# Designing a minibinder against a bacterial aldo/keto reductase

The target is a bacterial aldo/keto reductase family protein.

Target sequence: MTTQTSKALAAASGTFTFGGDLTVNRLGFGAMRLTGEGVWGPPADREECVRVLRRAVELGVNFIDTADSYGPYVSEEIIREALHPYAGLVIATKAGLLRTGPGVWIPLGNPSYLRQECEMSLRRLGVDTIDLFQLHRIDRHVPWKSKSANCSR

Starting binder sequence: MKRLVIGLDENGKIVVTDQEDNQVKIKEDDLIAIIFYLLEAIKKFLDKFPNVLFILNVDLNTGSAKISEYQ

Here is the predicted structure of the unmutated complex.
């Protein structure tokens, strides 16, 4: 029996398993808003973003969802500062949306480009392997399963 | 009398009001803890959709949070 509410937080809602072998607590954290207005540029208070990420993990979050387009690059950089080396965490990122300004999202799904973006995300996150890597889509007309892949060097 | 009322609106967005019904902006350093204290109420929502991965997005610019399905 849990004696304090805070100890039962993210883990108390059960788990979710990708494929058959990657299990996370099913309340995860999204990093899109760790950026400036329009999901563009740095946040007003970067140190607060770092504290929020660390606090989420302290409270039981072990799944972090980000993308190279958040900022761009800003969200991944802040995640590295806050959480590297990611012990016990699953980091999901994505590529395929270019940015040219606040609120501007331009699809590019060319495989060579996505491979390049995967390499850059590995470097920005400071890892040899990305646990989940997705094509970042805006399409809202068809229910769409994300394509998950391990991206490694 | 100091009291903070924390709930969900009809769209699932977390709403925080004080004892005078003023909407209270959550300071960035407290937002995550307040949201996780609401986990019991959020858990009732999550239990309606077992086997779904949900993502908490925190908007520090507006002091708000939203829970939505991982895509």
């Amino acid at each position: 029996m849990t004696t304090q509410t805070s100890k039962a937080l993210a883990a108390a809602s059960g788990t979710f398993t990708f494929g058959g072998d990657l299990t996370v607590n099913r309340l995860g954290f999204g990093a899109m808003r760790l950026t400036g207005e329009g999901v563009w540029g740095p946040p007003a208070d970067r140190e607060e973003c770092v504290r929020v990420l660390r606090r989420a993990v302290e409270l039981g979050v072990n799944f972090i969802d980000t993308a190279d387009s958040y900022g761009p690059y800003v969200s991944e950089e802040i995640i590295r500062e806050a959480l590297h080396p990611y012990a016990g965490l699953v980091i999901a990122t994505k590529a395929g949306l270019l940015r040219t300004g606040p609120g501007v999202w331009i699809p590019l799904g060319n495989p060579s480009y996505l491979r390049q973006e995967c390499e850059m995300s590995l470097r920005r996150l400071g890892v040899d392997t990305i646990d989940l890597f997705q094509l970042h889509r805006i399409d809202r007309h068809v229910p769409w399963k994300s394509k998950s892949a391990n991206c490694s060097r | 009398m100091k009291r903070l009322v924390i709930g969900l609106d009809e769209n699932g967005k977390i709403v925080v009001t004080d004892q005078e019904d003023n909407q209270v902006k959550i300071k960035e350093d407290d937002l995550i803890a307040i949201i996780f204290y609401l986990l019991e109420a959020i858990k009732k929502f999550l239990d309606k959709f077992p086997n779904v991965l949900f993502i908490l997005n925190v908007d520090l610019n507006t002091g708000s949070a939203k829970i939505s399905e991982y895509q």

All structures and binding outcomes here come from computational prediction, not from measurement.

## 1. F54Y + Y70G

The binder variant F54Y + Y70G is predicted to bind worse than the starting design, its parent. In the parent, F54 lies in strand 4 and forms backbone hydrogen bonds with target R26 and G28. Loop residue Y70 rests against target F18, F63, D65 and Q134, and hydrogen-bonds to Q134. The variant cannot be placed reliably on the target. Losing the ring at position 70 is a plausible cause, but the added hydroxyl at 54 may also matter.

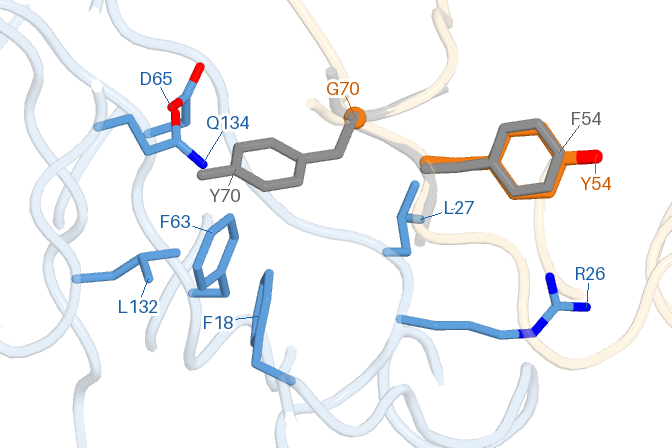
Binder replacements F54Y + Y70G, with old side chains in gray, new ones in orange, and target residues including F18, R26, F63 and Q134 in blue. The close-ups each come from a single predicted structure, whose polar contacts are dashed; the text goes by what most predictions agree on, which may be fewer bonds.

## 2. Y70V

On its own, Y70V is expected to reduce affinity. Valine touches target W144 but gives up the tyrosine's contacts with target F18, F63, D65 and Q134, while binder I55 gains a contact with target G30. A short, branched side chain apparently cannot stand in for one that offers both a broad aromatic face and a polar tip.

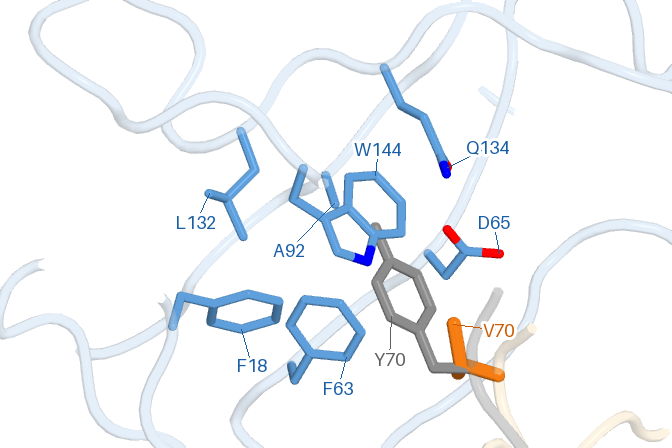
Binder Y70V with target F18, F63, D65, Q134 and W144.

## 3. I67M + Y70I

With I67M + Y70I, the modelled interface deteriorates sharply. In the parent, I67 of strand 5 only grazes target L27, whereas Y70 is extensively engaged. No dependable bound arrangement emerges for the variant. The result fits the idea that hydrophobicity alone is insufficient at position 70, although the methionine may share the blame.

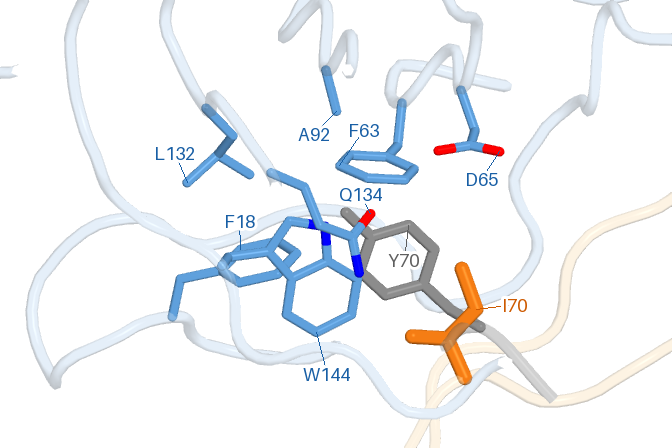
Binder Y70I with target F18, F63, D65 and Q134.

## 4. F54E

F54E is predicted to diminish binding greatly. The parent's F54 bonds to target R26 and G28 through its backbone, which glutamate could in principle also do, yet the variant has no well-defined position on the target. The side chain therefore seems to matter indirectly. Glutamate is charged and favors strands less than phenylalanine does, so it may unsettle the segment that presents those backbone groups.

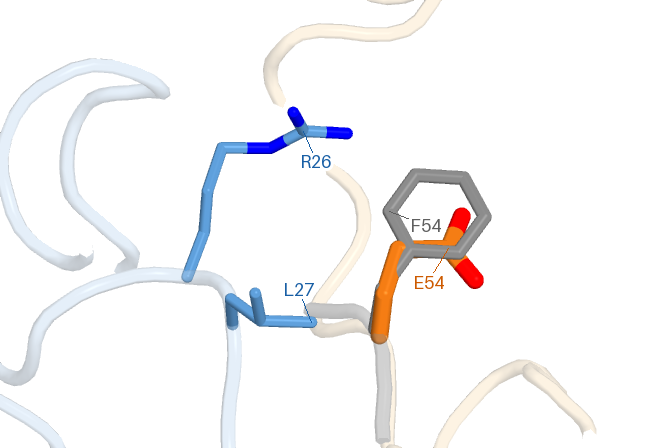
Binder F54E with target R26 and L27.

## 5. K43E + L53I

The pair K43E + L53I comes out behind in the prediction. The parent's K43, in helix 1, lightly touches target A12 and S13, and its loop residue L53 nestles among target F16, F18, R26 and F63. The variant's placement is too uncertain to show new contacts. Isoleucine branches closer to the backbone than leucine and may fit this largely aromatic patch poorly, but its effect cannot be separated from the charge reversal at 43.

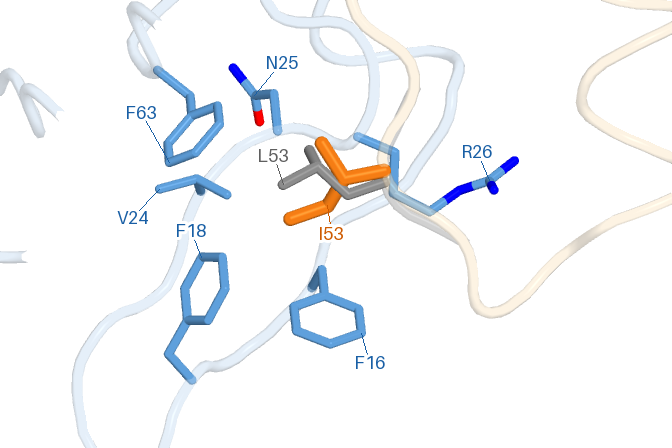
Binder L53I with target F16, F18, R26 and F63.

## 6. F36E + N51G

F36E + N51G is predicted to boost binding. In helix 1 of the parent, F36 lies against target L9, A10, L59 and V61; the glutamate makes no lasting target contact. Binder loop position 51 skims target F16 and R26 both before and after, and binder Q71 loses its backbone hydrogen bond to target Q134.

These losses do not explain the gain. Glycine might ease the loop's geometry, or glutamate might suit a helix position open to solvent, but neither is tested alone. Both replacements pass into the new parent.

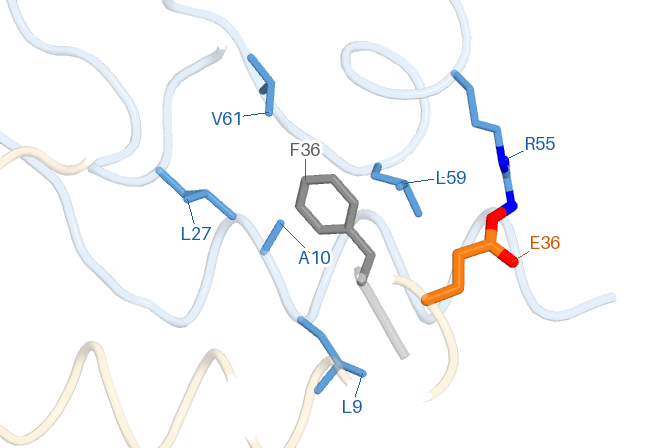
Binder F36E with target L9, A10, L59 and V61.

## 7. L46M

L46M leaves predicted binding essentially unchanged. This helix 1 residue keeps its contact with target S13 and its backbone hydrogen bond to target R26, and the flexible methionine adds packing against target R26 and L27. Elsewhere, binder N61 gains a hydrogen bond to the backbone of target T35, while binder I67 loses its packing against target L27. The gains and losses may cancel, and the parent keeps leucine.

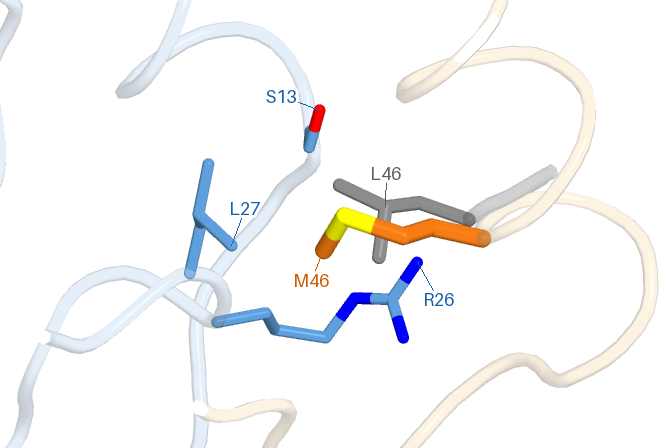
Binder L46M with target S13, R26 and L27.

## 8. G51W + L56Y

The variant G51W + L56Y is predicted to bind far worse. The parent's G51 sits at the fringe of the interface, and its L56, in strand 4, pairs through the backbone with target G28 and G30. With large aromatic residues at both positions, the prediction finds no convincing complex. Tryptophan could strain the loop, or tyrosine could crowd the paired strands.

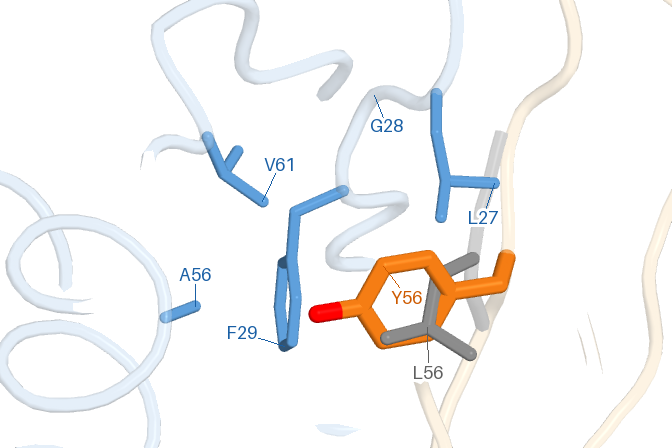
Binder L56Y with target L27, G28, F29, A56 and V61.

## 9. I32E

The modelled interface improves with I32E. Although this helix 1 isoleucine touches target R55 in the starting design, it has no persistent target contact in the current parent. The glutamate merely brushes target M1, so direct contacts offer little explanation. One possibility is that a charged side chain suits an exposed position better than a hydrophobic one. This variant becomes the parent, carrying I32E + F36E + N51G.

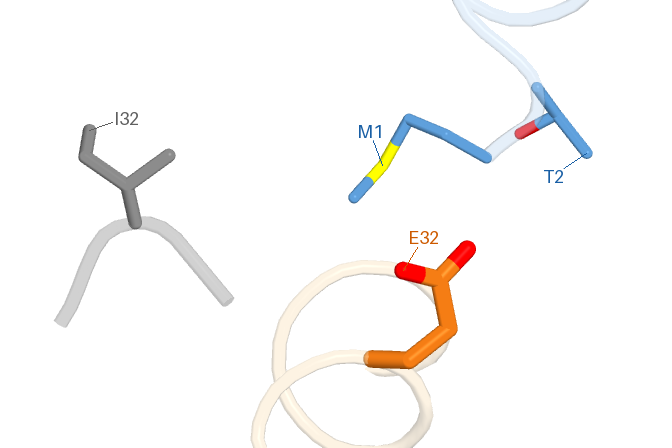
Binder I32E with target M1 and T2, the old binder superimposed on the new pose.

## 10. L53W + L56N

L53W + L56N is expected to reduce affinity substantially. The replacements affect both the parent's packing against target F16, F18, R26 and F63 and the strand that pairs with target G28 and G30. The variant settles into no trustworthy binding mode. Tryptophan may be too large at 53, and asparagine, polar and a weak strand former, may be unsuitable at 56; either could account for the loss.

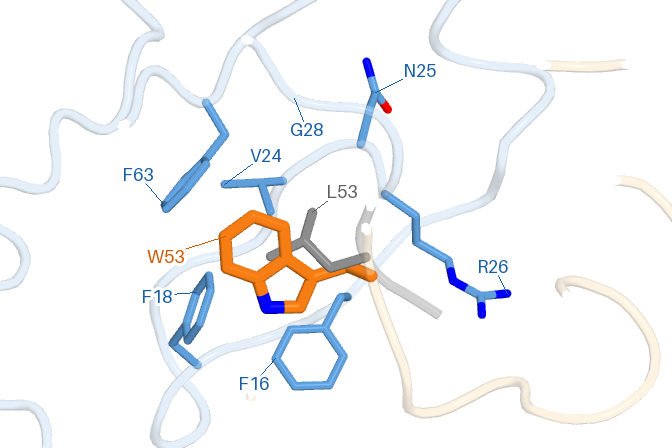
Binder L53W with target F16, F18, R26 and F63.

## 11. K43I + V52E

Together, K43I + V52E are predicted to diminish binding. Isoleucine retains the lysine's contact with target L9 and adds target A12. Binder loop position 52 keeps its backbone hydrogen bond to target R26, and binder E36 gains a salt bridge with target R55. These favorable-looking contacts do not account for the result, a reminder that added interactions need not make a better design.

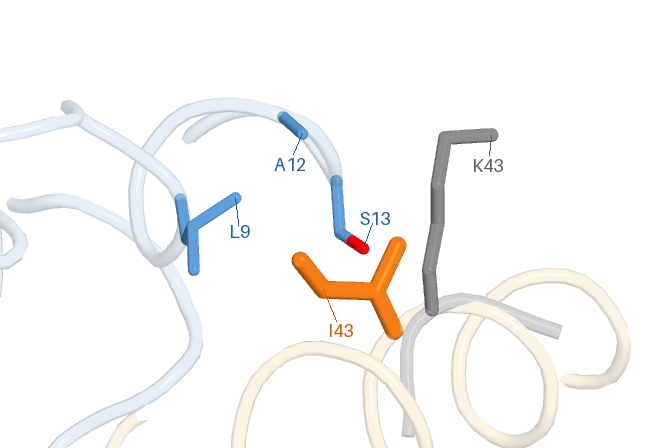
Binder K43I with target L9, A12 and S13.

## 12. L53Y + F54Q

In the prediction, L53Y + F54Q comes out far behind. Tyrosine still meets target F16, F18, R26 and F63, and glutamine preserves the backbone bonds to target R26 and G28, but the binder shifts as a whole. Its L46 loses packing against target L27. Its E28 gains contact with target R51 and a backbone hydrogen bond to target E48, whose negative charge now lies close to its own. Keeping the same local partners thus need not preserve the overall fit, though which replacement drives the shift is unresolved.

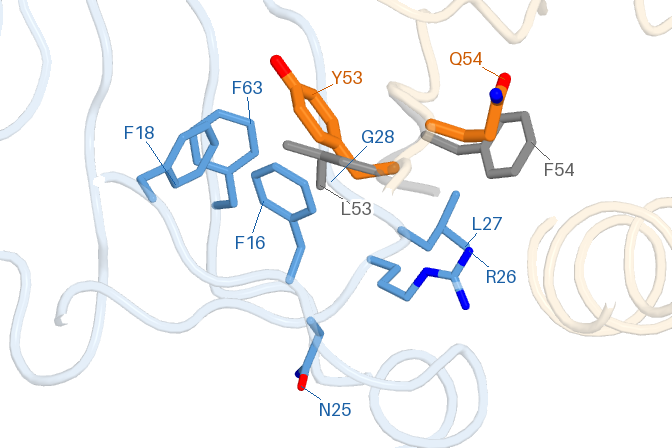
Binder L53Y + F54Q with target F16, F18, R26, G28 and F63.

## 13. K43P + G51N

The modelled interface deteriorates with K43P + G51N. Proline trades the lysine's contact with target L9 for target A12, S13 and L27, while the restored asparagine, like glycine, only skirts target F16 and R26. Binder L31 gains contacts with target E48 and V52, binder L60 loses target V52, and binder E28 approaches the like-charged target E48. Proline lacks a backbone amide hydrogen and may distort helix 1, but removing G51 could also contribute.

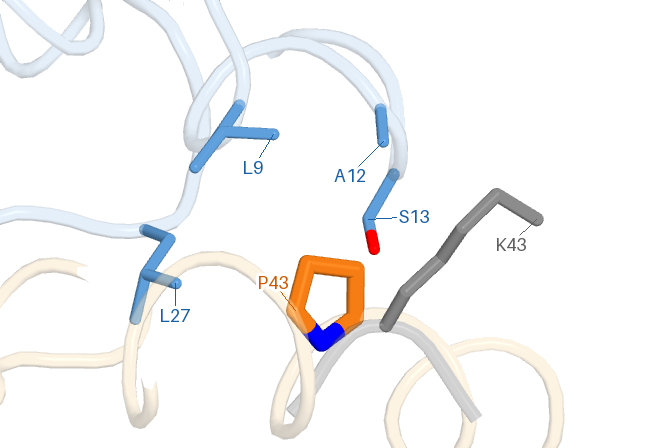
Binder K43P with target L9, A12, S13 and L27.

## 14. F54L + L60E

F54L + L60E is predicted to bind much worse than the parent. Leucine at 54 maintains the backbone pairing. The parent's loop residue L60 leans on E48, C49 and V52 of a target helix; glutamate keeps only the C49 contact and sits near the negatively charged target D45. Binder L53 also gains target V24, while binder L46 loses target L27. Lost packing and charge repulsion at 60 offer a reasonable explanation, although position 54 has already proved sensitive on its own.

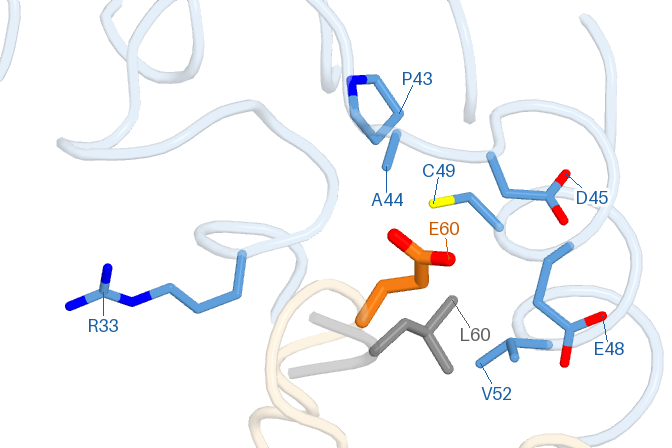
Binder L60E with target D45, E48, C49 and V52.

## 15. V58I + Q71H

V58I + Q71H is expected to reduce affinity. In strand 4, isoleucine contacts target F29 just as valine does. At the binder's C terminus, histidine makes a backbone hydrogen bond to target Q134, where glutamine has only glancing contact with target Q134 and W144. Binder Y70 also gains packing against target Q134. Nothing in these contacts clearly explains the decline, and neither replacement is kept.

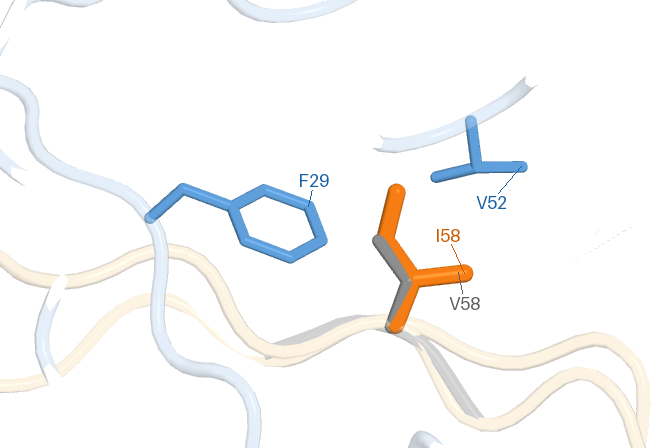
Binder V58I with target F29 and V52.

## 16. L56V + D59N

L56V + D59N is expected to enhance affinity. Both positions lie in strand 4. Valine preserves the backbone bonds to target G28 and G30 and adds packing against target F29, while asparagine rests against target R33 as aspartate does. Compact, hydrophobic and strand-favoring, valine plausibly suits this site better than the tyrosine or asparagine tried earlier. Removing the charge at 59 may contribute too, and both replacements are retained.

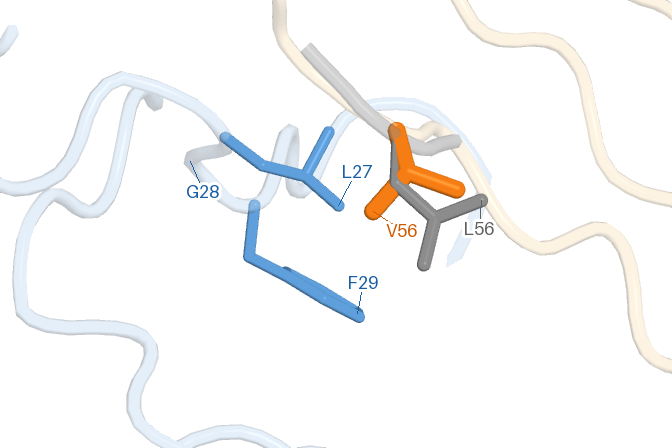
Binder L56V with target L27, G28 and F29.

## What this target wants from a binder

The best design overall is variant 16, which carries I32E + F36E + N51G + L56V + D59N. It is predicted to bind far better than the starting design, and its interface is modelled with confidence.

Final binder sequence: MKRLVIGLDENGKIVVTDQEDNQVKIKEDDLEAIIEYLLEAIKKFLDKFPGVLFIVNVNLNTGSAKISEYQ

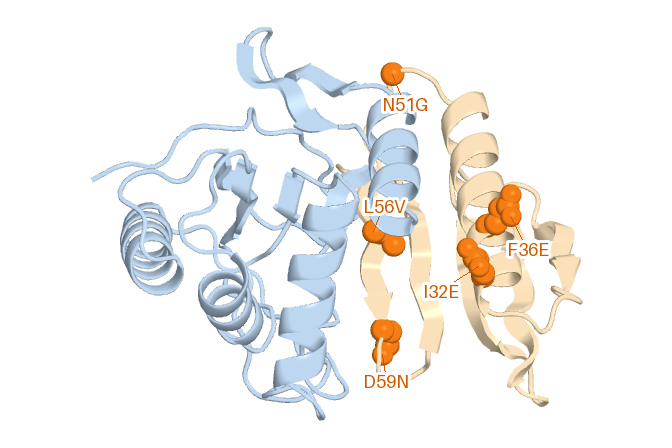
The whole final complex, with the target in pale blue, the binder in pale orange, and side chains that differ from the start as orange spheres.

The predictions favor an interface built around binder strand 4. F54 and V56 pair through their backbones with target R26, G28 and G30, while the compact side chains of V56 and V58 meet target F29. Binder I55 contacts target G28 and F63, N57 hydrogen-bonds to the backbone of target M32, and N59 lies against target R33. Phenylalanine remains the preferred residue at 54, even though its bonds to the target use the backbone.

Around this strand, the models favor leucine at binder position 53 for the target's F16, F18 and F63 patch, tyrosine at 70 for aromatic packing and a hydrogen bond to target Q134, and leucine at 60 against target E48, C49 and V52. Binder L39 and K43 cover target L9, L46 and I67 meet target L27, and L46, F49 and V52 hold target R26 through backbone hydrogen bonds. At the margins, the predictions favor glutamate at binder position 32 and the combination of glutamate at 36 with glycine at 51.

The clearest things to avoid are glutamate at 54 and valine at 70, each unfavorable by itself in the predictions. Paired replacements also caution, less directly, against other nonaromatic residues at 70, large rings at 53 or 56, proline within helix 1, and a negative charge at 60 near target D45.